The target is small ribosomal subunit protein bS6 from Katanobacteria.

Target sequence: MCYNHSDMTKQYELLVIGDQEVEESQFIDDVSAVLLDHAAEINKKSVWGLRTLAYPIKKKNQGRYILFEFESKSPKQIEEIVKGLRIIEAILRFSVVSVKSK

Starting nanobody, numbered sequentially along the chain: QVQLVESGGGSVQAGGSLRLSCAASGSTSRIRIMGWFRQAPGKEREGVAALVTEFGLTYYANSVKGRFTVSLDNAKNTVYLQMNSLKPEDTALYYCAAALRWSPYSLEEEVYDYWGQGTQVTVSA

Predicted structure:
């Protein structure tokens, strides 16, 4: 089986909403660990802050928004990252998107 | 590769309402943030409202909170700015803008990659 002919580093953004009851640095560390466990390179972490949700998620009315900018060499690593993030109960919701360079 | 066309501007008396529209075309699936900015004569352009297309997250300048509402119609690739309780100080050229990257600074103009030509809003006393 051939591993990805296009093993090129690609840029990604992860926007994650965390439970307000989980301490911010712990939440960031937990999400970071999933990214690092799957060989992502984290370029930047941006704390957007605690915000009121437009609608409740898991019976929470607020969420902590954090943006992660990271690099990955493979779409398969992204699939594993998504699986890992789904296990974290403190994550209310998240989205991962690829970034076009120009 | 994204084109933005504003409409809905005009003249109203103080206390009135207007709804601005911004139709996006081109590579619209790449848009992460839609923003509204305004520039009054002799002033710097300032962010008014923004919508992160994922999750429906919105941002508002303090001067318009409670009076303006930004919303998105995904089917039409159109963002709206509902402006209520208008004041003479809301008079400005209003611009629609689109960003291809998420950012916590959604009211800062340097975040945005594409801009419309603007639509004039004039609020008379």
């Amino acid at each position: 089986m051939c591993y990805n002919h296009s093993d090129m580093t690609k840029q990604y953004e992860l926007l994650v909403i965390g439970d307000q009851e989980v301490e911010e640095s712990q939440f960031i560390d937990d999400v970071s660990a999933v990214l690092l466990d799957h060989a992502a390179e984290i370029n930047k972490k941006s704390v957007w802050g605690l915000r009121t949700l437009a609608y409740p998620i898991k019976k929470k009315n607020q969420g902590r928004y954090i943006l992660f900018e990271f690099e990955s060499k493979s779409p398969k690593q992204i699939e594993e990252i998504v699986k890992g993030l789904r296990i974290i109960e403190a994550i209310l919701r998240f989205s991962v998107v690829s970034v076009k360079s120009k | 590769q994204v084109q933005l066309v504003e409409s809905g501007g005009g003249s109203v008396q103080a206390g009135g309402s207007l709804r601005l529209s911004c139709a996006a075309s081109g590579s619209t699936s790449r848009i992460r943030i839609m923003g509204w900015f305004r520039q009054a004569p002799g002033k710097e352009r300032e962010g008014v409202a923004a919508l992160v297309t994922e999750f429906g997250l919105t941002y508002y300048a303090n001067s318009v909170k409670g009076r303006f509402t930004v919303s998105l119609d995904n089917a039409k690739n159109t963002v709206y700015l509902q402006m209520n309780s208008l004041k003479p100080e809301d008079t400005a050229l209003y611009y629609c803008a689109a960003a291809l990257r998420w950012s916590p600074y959604s009211l800062e103009e340097e975040v945005y990659d594409y801009w419309g030509q603007g639509t004039q809003v004039t609020v008379s006393a």

Every structure and outcome here is a computed prediction, and none rests on a binding measurement.

## Mutant 1: E54V

The nanobody's E54, in CDR2, packs against S95 on a target strand. What happens when valine replaces it?

Result: E54V is predicted to impair binding. The model cannot place this mutant on the target with confidence, so there are no contacts to explain the loss. The starting nanobody remains the parent sequence.

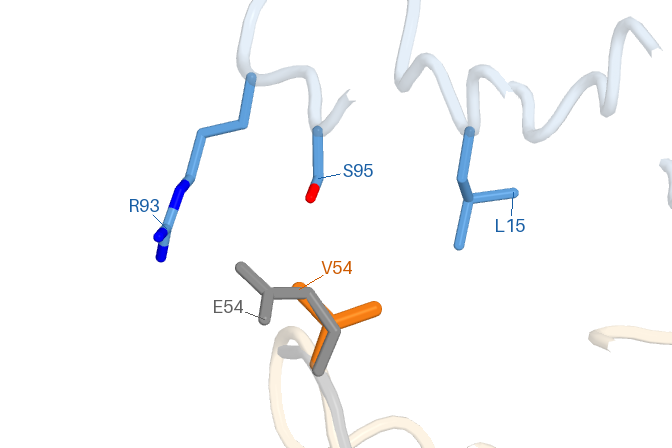
E54V near target L15, R93 and S95, with the old side chain gray, the new one orange and target residues blue. In every panel, a dashed line is a polar contact in that particular model; only those that persist from model to model count as bonds in the text.

## Mutant 2: P104E

P104, in the nanobody's CDR3, rests on target W48. How does a glutamate fare there?

Result: The mutant is far more likely to bind, by the model, and becomes the parent sequence. E104 still packs on W48 and adds a salt bridge to target R51, a charge pairing that probably drives the gain. Elsewhere, binder E54 now hydrogen-bonds to target S95, and binder F55 reaches target Y65.

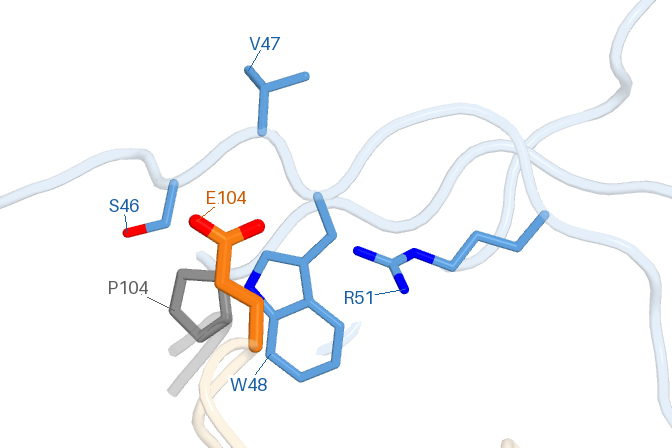
P104E beside target V47, W48 and R51.

## Mutant 3: T58P

T58, in CDR2, has no steady contact with the target. Does a proline here make a difference?

Result: T58P is expected to help and is carried forward. P58 packs against A54 in a target loop. Proline also restricts the backbone, so it may steady this part of CDR2.

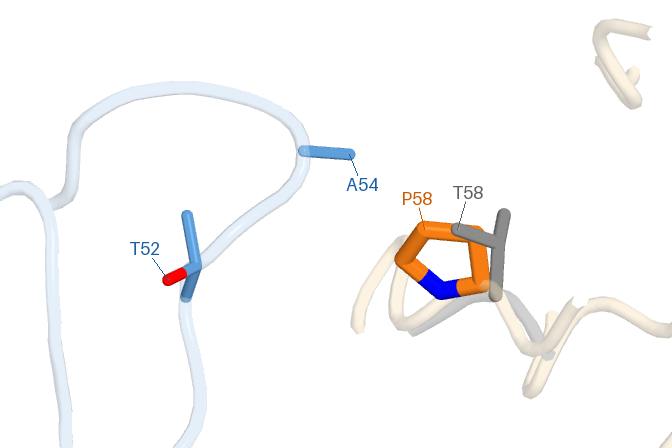
T58P with target T52 and A54.

## Mutant 4: E104I

In the current parent's model, binder E104 packs on target W48, though its salt bridge is not evident. What does hydrophobic isoleucine do in its place?

Result: The mutation is predicted to impair binding severely and is dropped. I104 still touches W48, but hydrogen bonds from binder R30 to target S101 and from binder E54 to target R93 disappear. Packing on W48 seems insufficient without a negative charge near target R51.

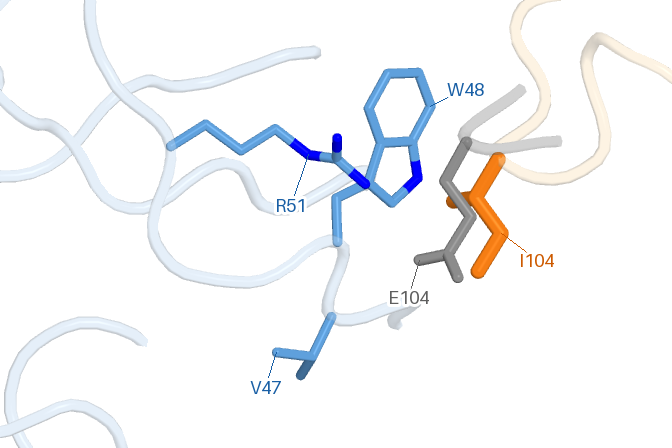
E104I alongside target V47, W48 and R51.

## Mutant 5: R30S/V52I/W102F

R30 in CDR1 hydrogen-bonds to the backbone of target K100 and S101. V52 in CDR2 grazes target L15 and W48, while W102 in CDR3 packs on target E13, L15, W48, L67, S95 and V97. What follows from changing all three?

Result: By the model, this mutant is less likely to bind, so the parent sequence stays. S30 only brushes target K100, and I52 skims target L15 and Y65. F102 gives up target S95 but gains a backbone hydrogen bond with target E13. Binder L57 loses target W48 and R51, perhaps through crowding by I52, though no single mutation can be blamed.

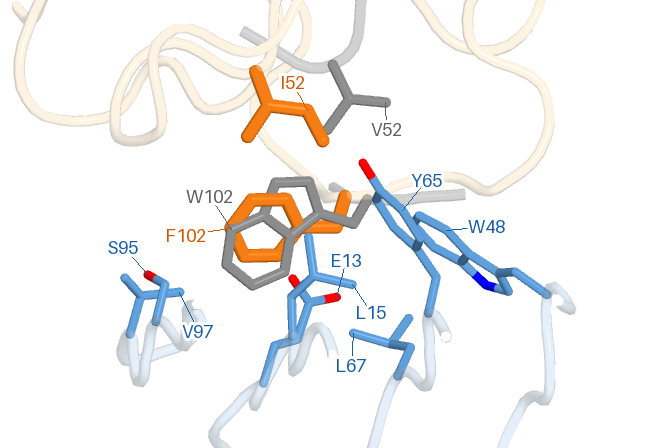
W102F and V52I among target E13, L15, W48, Y65 and L67.

## Mutant 6: E54V/Y59F/L100I

Binder E54 hydrogen-bonds to target S95 and, through the backbone, to target R93. Y59 in CDR2 lightly touches target W48 and R51, and L100 in CDR3 has no steady partner. How does this combination compare with the parent sequence?

Result: It is predicted to improve binding, and all three mutations are kept. V54 loses the hydrogen bonds, but F59 packs on target W48 and R51, I100 meets target K102, and binder V52 settles against W48. Better nonpolar packing may outweigh the lost bonds. The credit cannot be divided, and E54V alone was unfavorable in the starting nanobody.

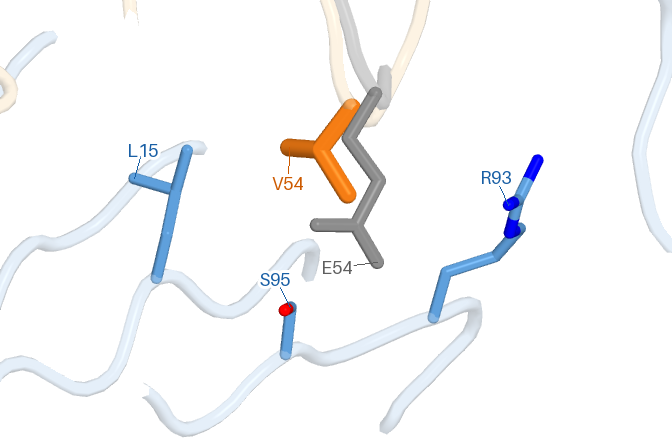
E54V next to target L15, R93 and S95.

## Mutant 7: W102F

Binder W102 lies against target E13, L15, W48, L67, S95 and V97. What is the effect of phenylalanine as the only change?

Result: Predicted binding is about the same, and the parent sequence is unchanged. F102 keeps these partners except S95, which binder V54 picks up, and forms a backbone hydrogen bond with E13. The smaller aromatic ring appears sufficient for this largely hydrophobic patch.

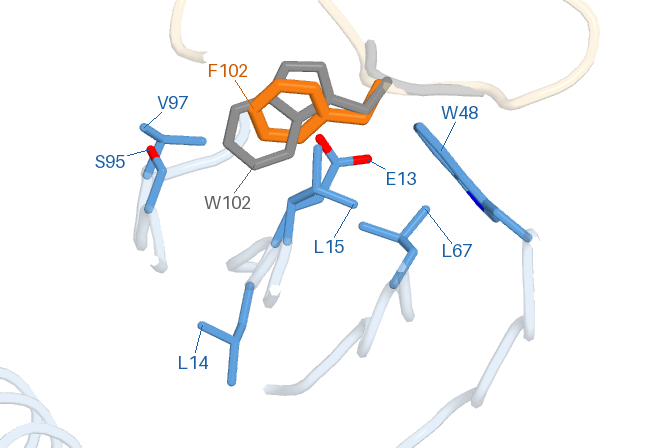
W102F amid target E13, L15, W48, L67 and V97.

## Mutant 8: R30S/W102F

Binder R30 hydrogen-bonds to the backbone of target S101 and packs on target K102, while binder W102 covers the patch around target L15 and L67. What if both are replaced?

Result: The pair is expected to help and gives the new parent sequence. F102 sits as in mutant 7, S30 packs on target K100, and binder R32 gains a hydrogen bond to the backbone of target S98. Since W102F alone was neutral, R30S appears to make the difference, at least alongside F102. Removing a positive charge near the target's lysines may be why.

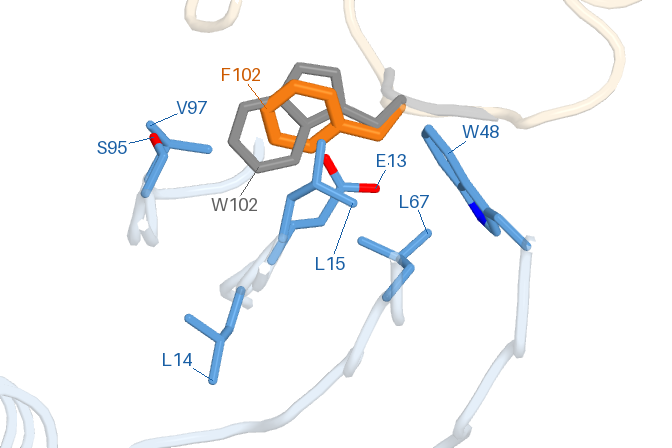
W102F surrounded by target E13, L15, W48, L67 and V97.

## Mutant 9: F55G

F55, in CDR2, packs across target L15, I17, R93, F94 and S95. What happens when its side chain is removed?

Result: F55G is predicted to impair binding and is not kept. G55 makes only glancing contacts. Binder V54 moves onto target L15 and I17, but apparently cannot replace the ring's broad coverage of these strands.

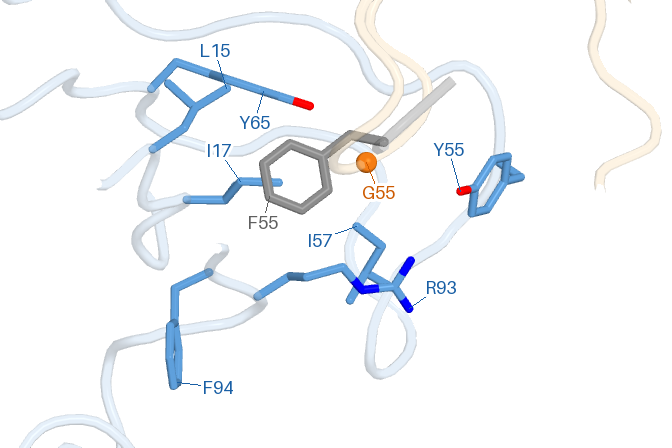
F55G with target L15, I17, Y65, R93 and F94.

## Mutant 10: L57Y/I100P/R101K

L57 in CDR2 packs on target W48, R51 and Y65. In CDR3, I100 touches target K102, and R101 lies against target E13 and V99. How do these three substitutions fare together?

Result: The model rates the mutant much less likely to bind, and it is set aside. No reliable pose emerges. A bulkier tyrosine, a constraining proline or the loss of arginine's flat charged group could each be responsible.

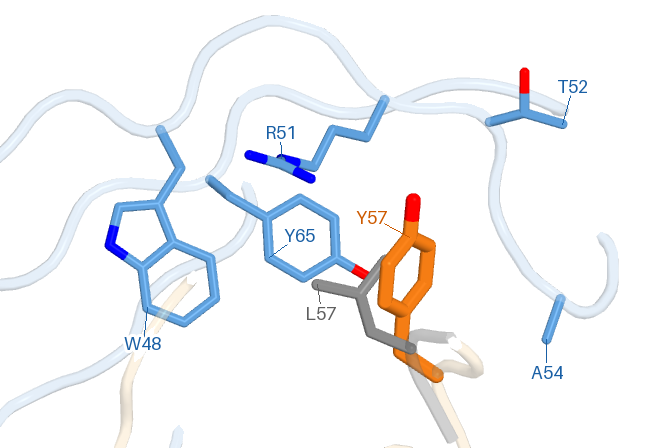
L57Y near target W48, R51 and Y65.

## Mutant 11: R32K

R32, in CDR1, packs on target V97 and hydrogen-bonds to the backbone of target S98. How does lysine, with the same charge, compare?

Result: R32K is expected to hurt, so arginine stays. K32 keeps the V97 contact but loses the hydrogen bond, suggesting that arginine's reach and hydrogen-bonding geometry matter beyond its charge.

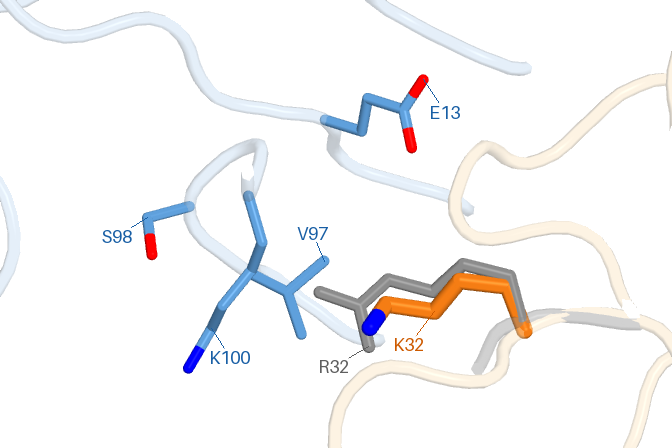
R32K beside target V97 and S98.

## Mutant 12: E104W

Binder E104 packs on target W48 and forms a salt bridge with target R51. What does a large aromatic residue do here?

Result: Binding is predicted to weaken, and the parent sequence stands. W104 packs on W48, but the salt bridge is gone and binder F59 also loses R51. As with isoleucine, a hydrophobic side chain seems a poor trade for the charge.

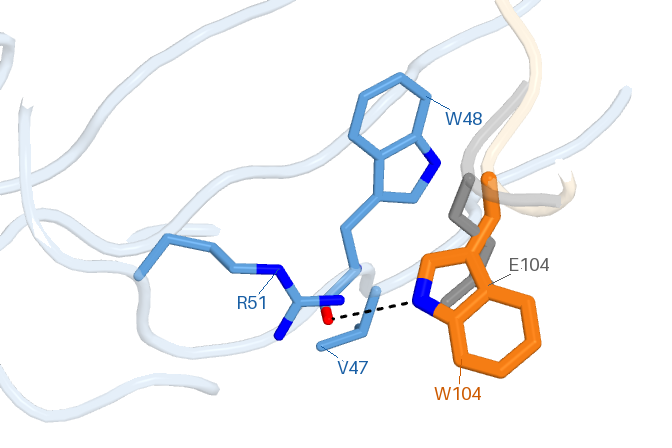
E104W next to target V47, W48 and R51.

## Mutant 13: F102K

Binder F102 packs on target E13, L15, W48, L67 and V97, and has a backbone hydrogen bond with E13. What would lysine do at this site?

Result: F102K is expected to hurt greatly and is discarded. The model finds no dependable placement for the nanobody. Although target E13 is acidic, the patch is mostly nonpolar, and burying a charge in place of a ring is probably costly.

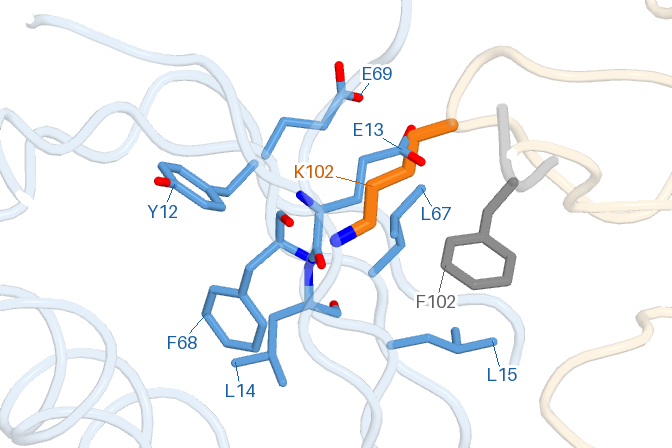
F102K laid onto the parent's pose, with target E13, L15, L67 and E69.

## Mutant 14: R32H

Binder R32 contacts target V97 and the backbone of target S98. How does histidine perform in this role?

Result: The mutant is less likely to bind, by the model, and is not adopted. Like lysine, H32 touches V97 without bonding to S98, which again points to that hydrogen bond as arginine's advantage.

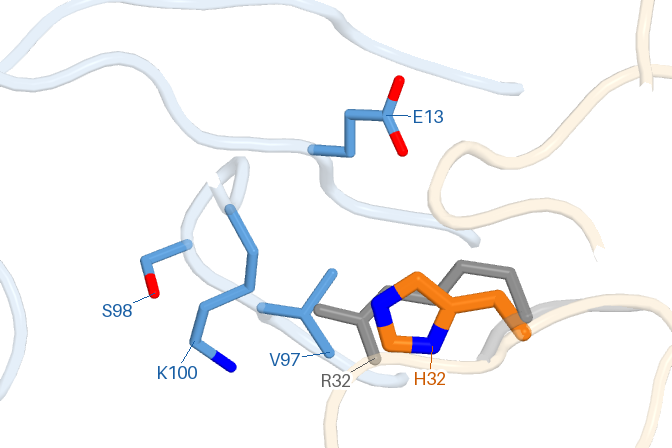
R32H near target V97 and S98.

## Mutant 15: I100F

Binder I100 packs on K102, at the end of the target chain. Does the larger phenylalanine change anything?

Result: The model predicts essentially no change in binding, so I100 remains. F100 contacts target S101 as well as K102, but extra contact with this probably flexible tail seems to be worth little.

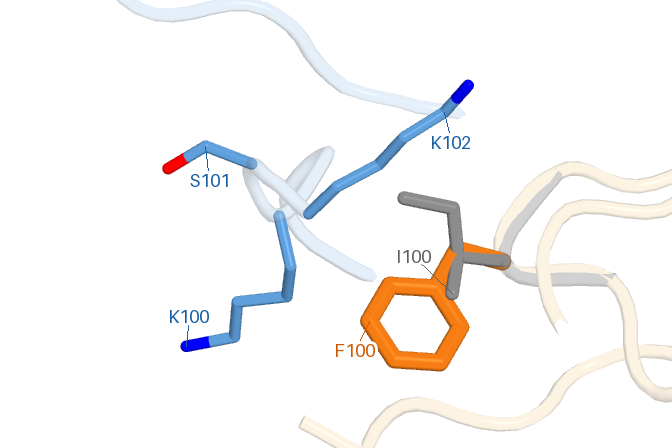
I100F with target K100, S101 and K102.

## Mutant 16: R101W

Binder R101 packs against target E13 and V99. What is the effect of tryptophan?

Result: R101W is predicted to impair binding sharply and is dropped. W101 leaves both partners for target K102, while binder S30 and I100 lose their contacts with the target's tail. A positive side chain probably suits acidic E13 better than a bulky neutral ring does.

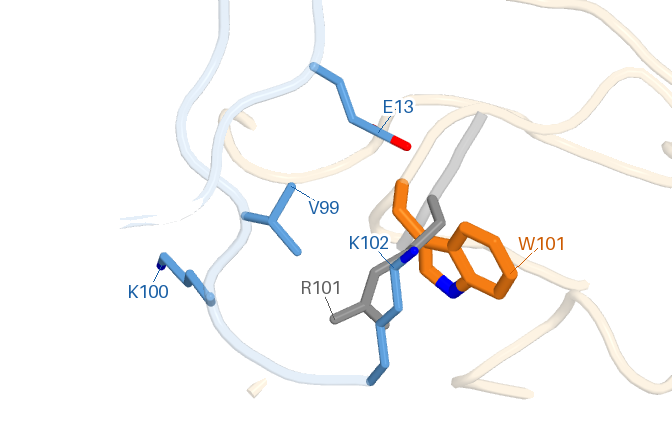
R101W among target E13, V99, K100 and K102.

## Mutant 17: E104D

Binder E104 rests on target W48 and pairs with target R51. What happens when it is shortened to aspartate?

Result: The mutant is about as likely to bind, by the model, and E104 is retained. D104 preserves both the packing and the salt bridge, so charge appears to matter more than length.

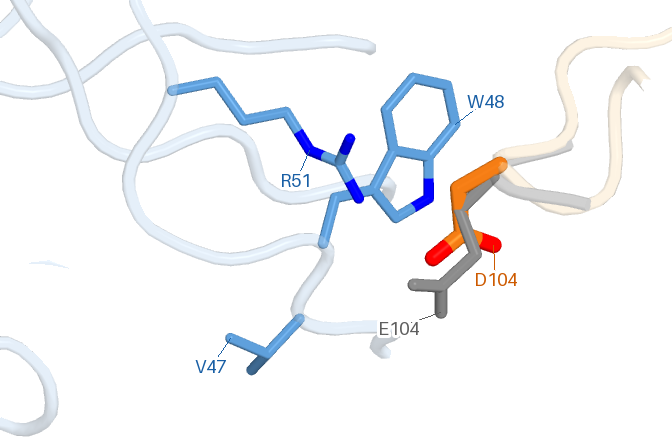
E104D beside target V47, W48 and R51.

## Mutant 18: F55V

Binder F55 spans target L15, I17, R93, F94 and S95. How does a smaller hydrophobic residue fare?

Result: F55V is expected to hurt badly and is not kept. V55 reaches only L15 and I17, and binder V52 and F59 lose target W48 and R51, respectively. Valine is probably too short to cover the patch, though the contacts do not explain why it fares worse than glycine.

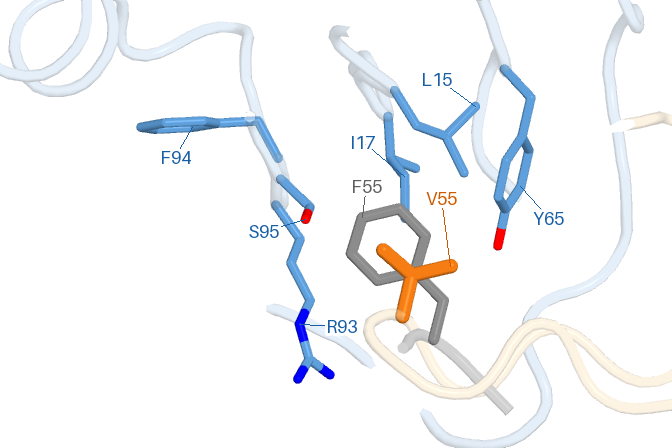
F55V with target L15, I17, R93, F94 and S95.

## What the target wants from a binder

The best design is mutant 8, which carries R30S/E54V/T58P/Y59F/L100I/W102F/P104E relative to the start. By the model, it is far more likely to bind than the starting nanobody, and its interface is predicted with confidence.

Final sequence: QVQLVESGGGSVQAGGSLRLSCAASGSTSSIRIMGWFRQAPGKEREGVAALVTVFGLPFYANSVKGRFTVSLDNAKNTVYLQMNSLKPEDTALYYCAAAIRFSEYSLEEEVYDYWGQGTQVTVSA

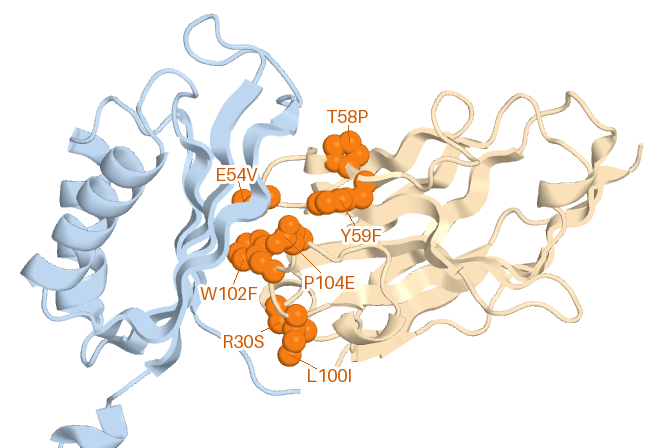
The whole final complex, with the target pale blue, the binder pale orange and side chains that differ from the start as orange spheres.

The predictions favor aromatic rings on the target's strands: phenylalanine at binder position 55, over target L15, I17 and R93 to S95, and phenylalanine or tryptophan at 102, against target L15, W48, L67 and V97. Binder V52, L57 and F59 add nonpolar packing around target W48 and R51, and proline is favored at 58.

Around this core, the predictions favor glutamate or aspartate at binder position 104 to pair with target R51, arginine at 32 to bond with the backbone of target S98, and arginine at 101 beside target E13. Near the target's lysine-rich tail, serine is preferred to arginine at 30 when paired with F102, and 100 accepts isoleucine or phenylalanine.

The changes to avoid, by the model, are a small residue at 55, lysine at 102, a hydrophobic residue at 104, tryptophan at 101, and lysine or histidine at 32.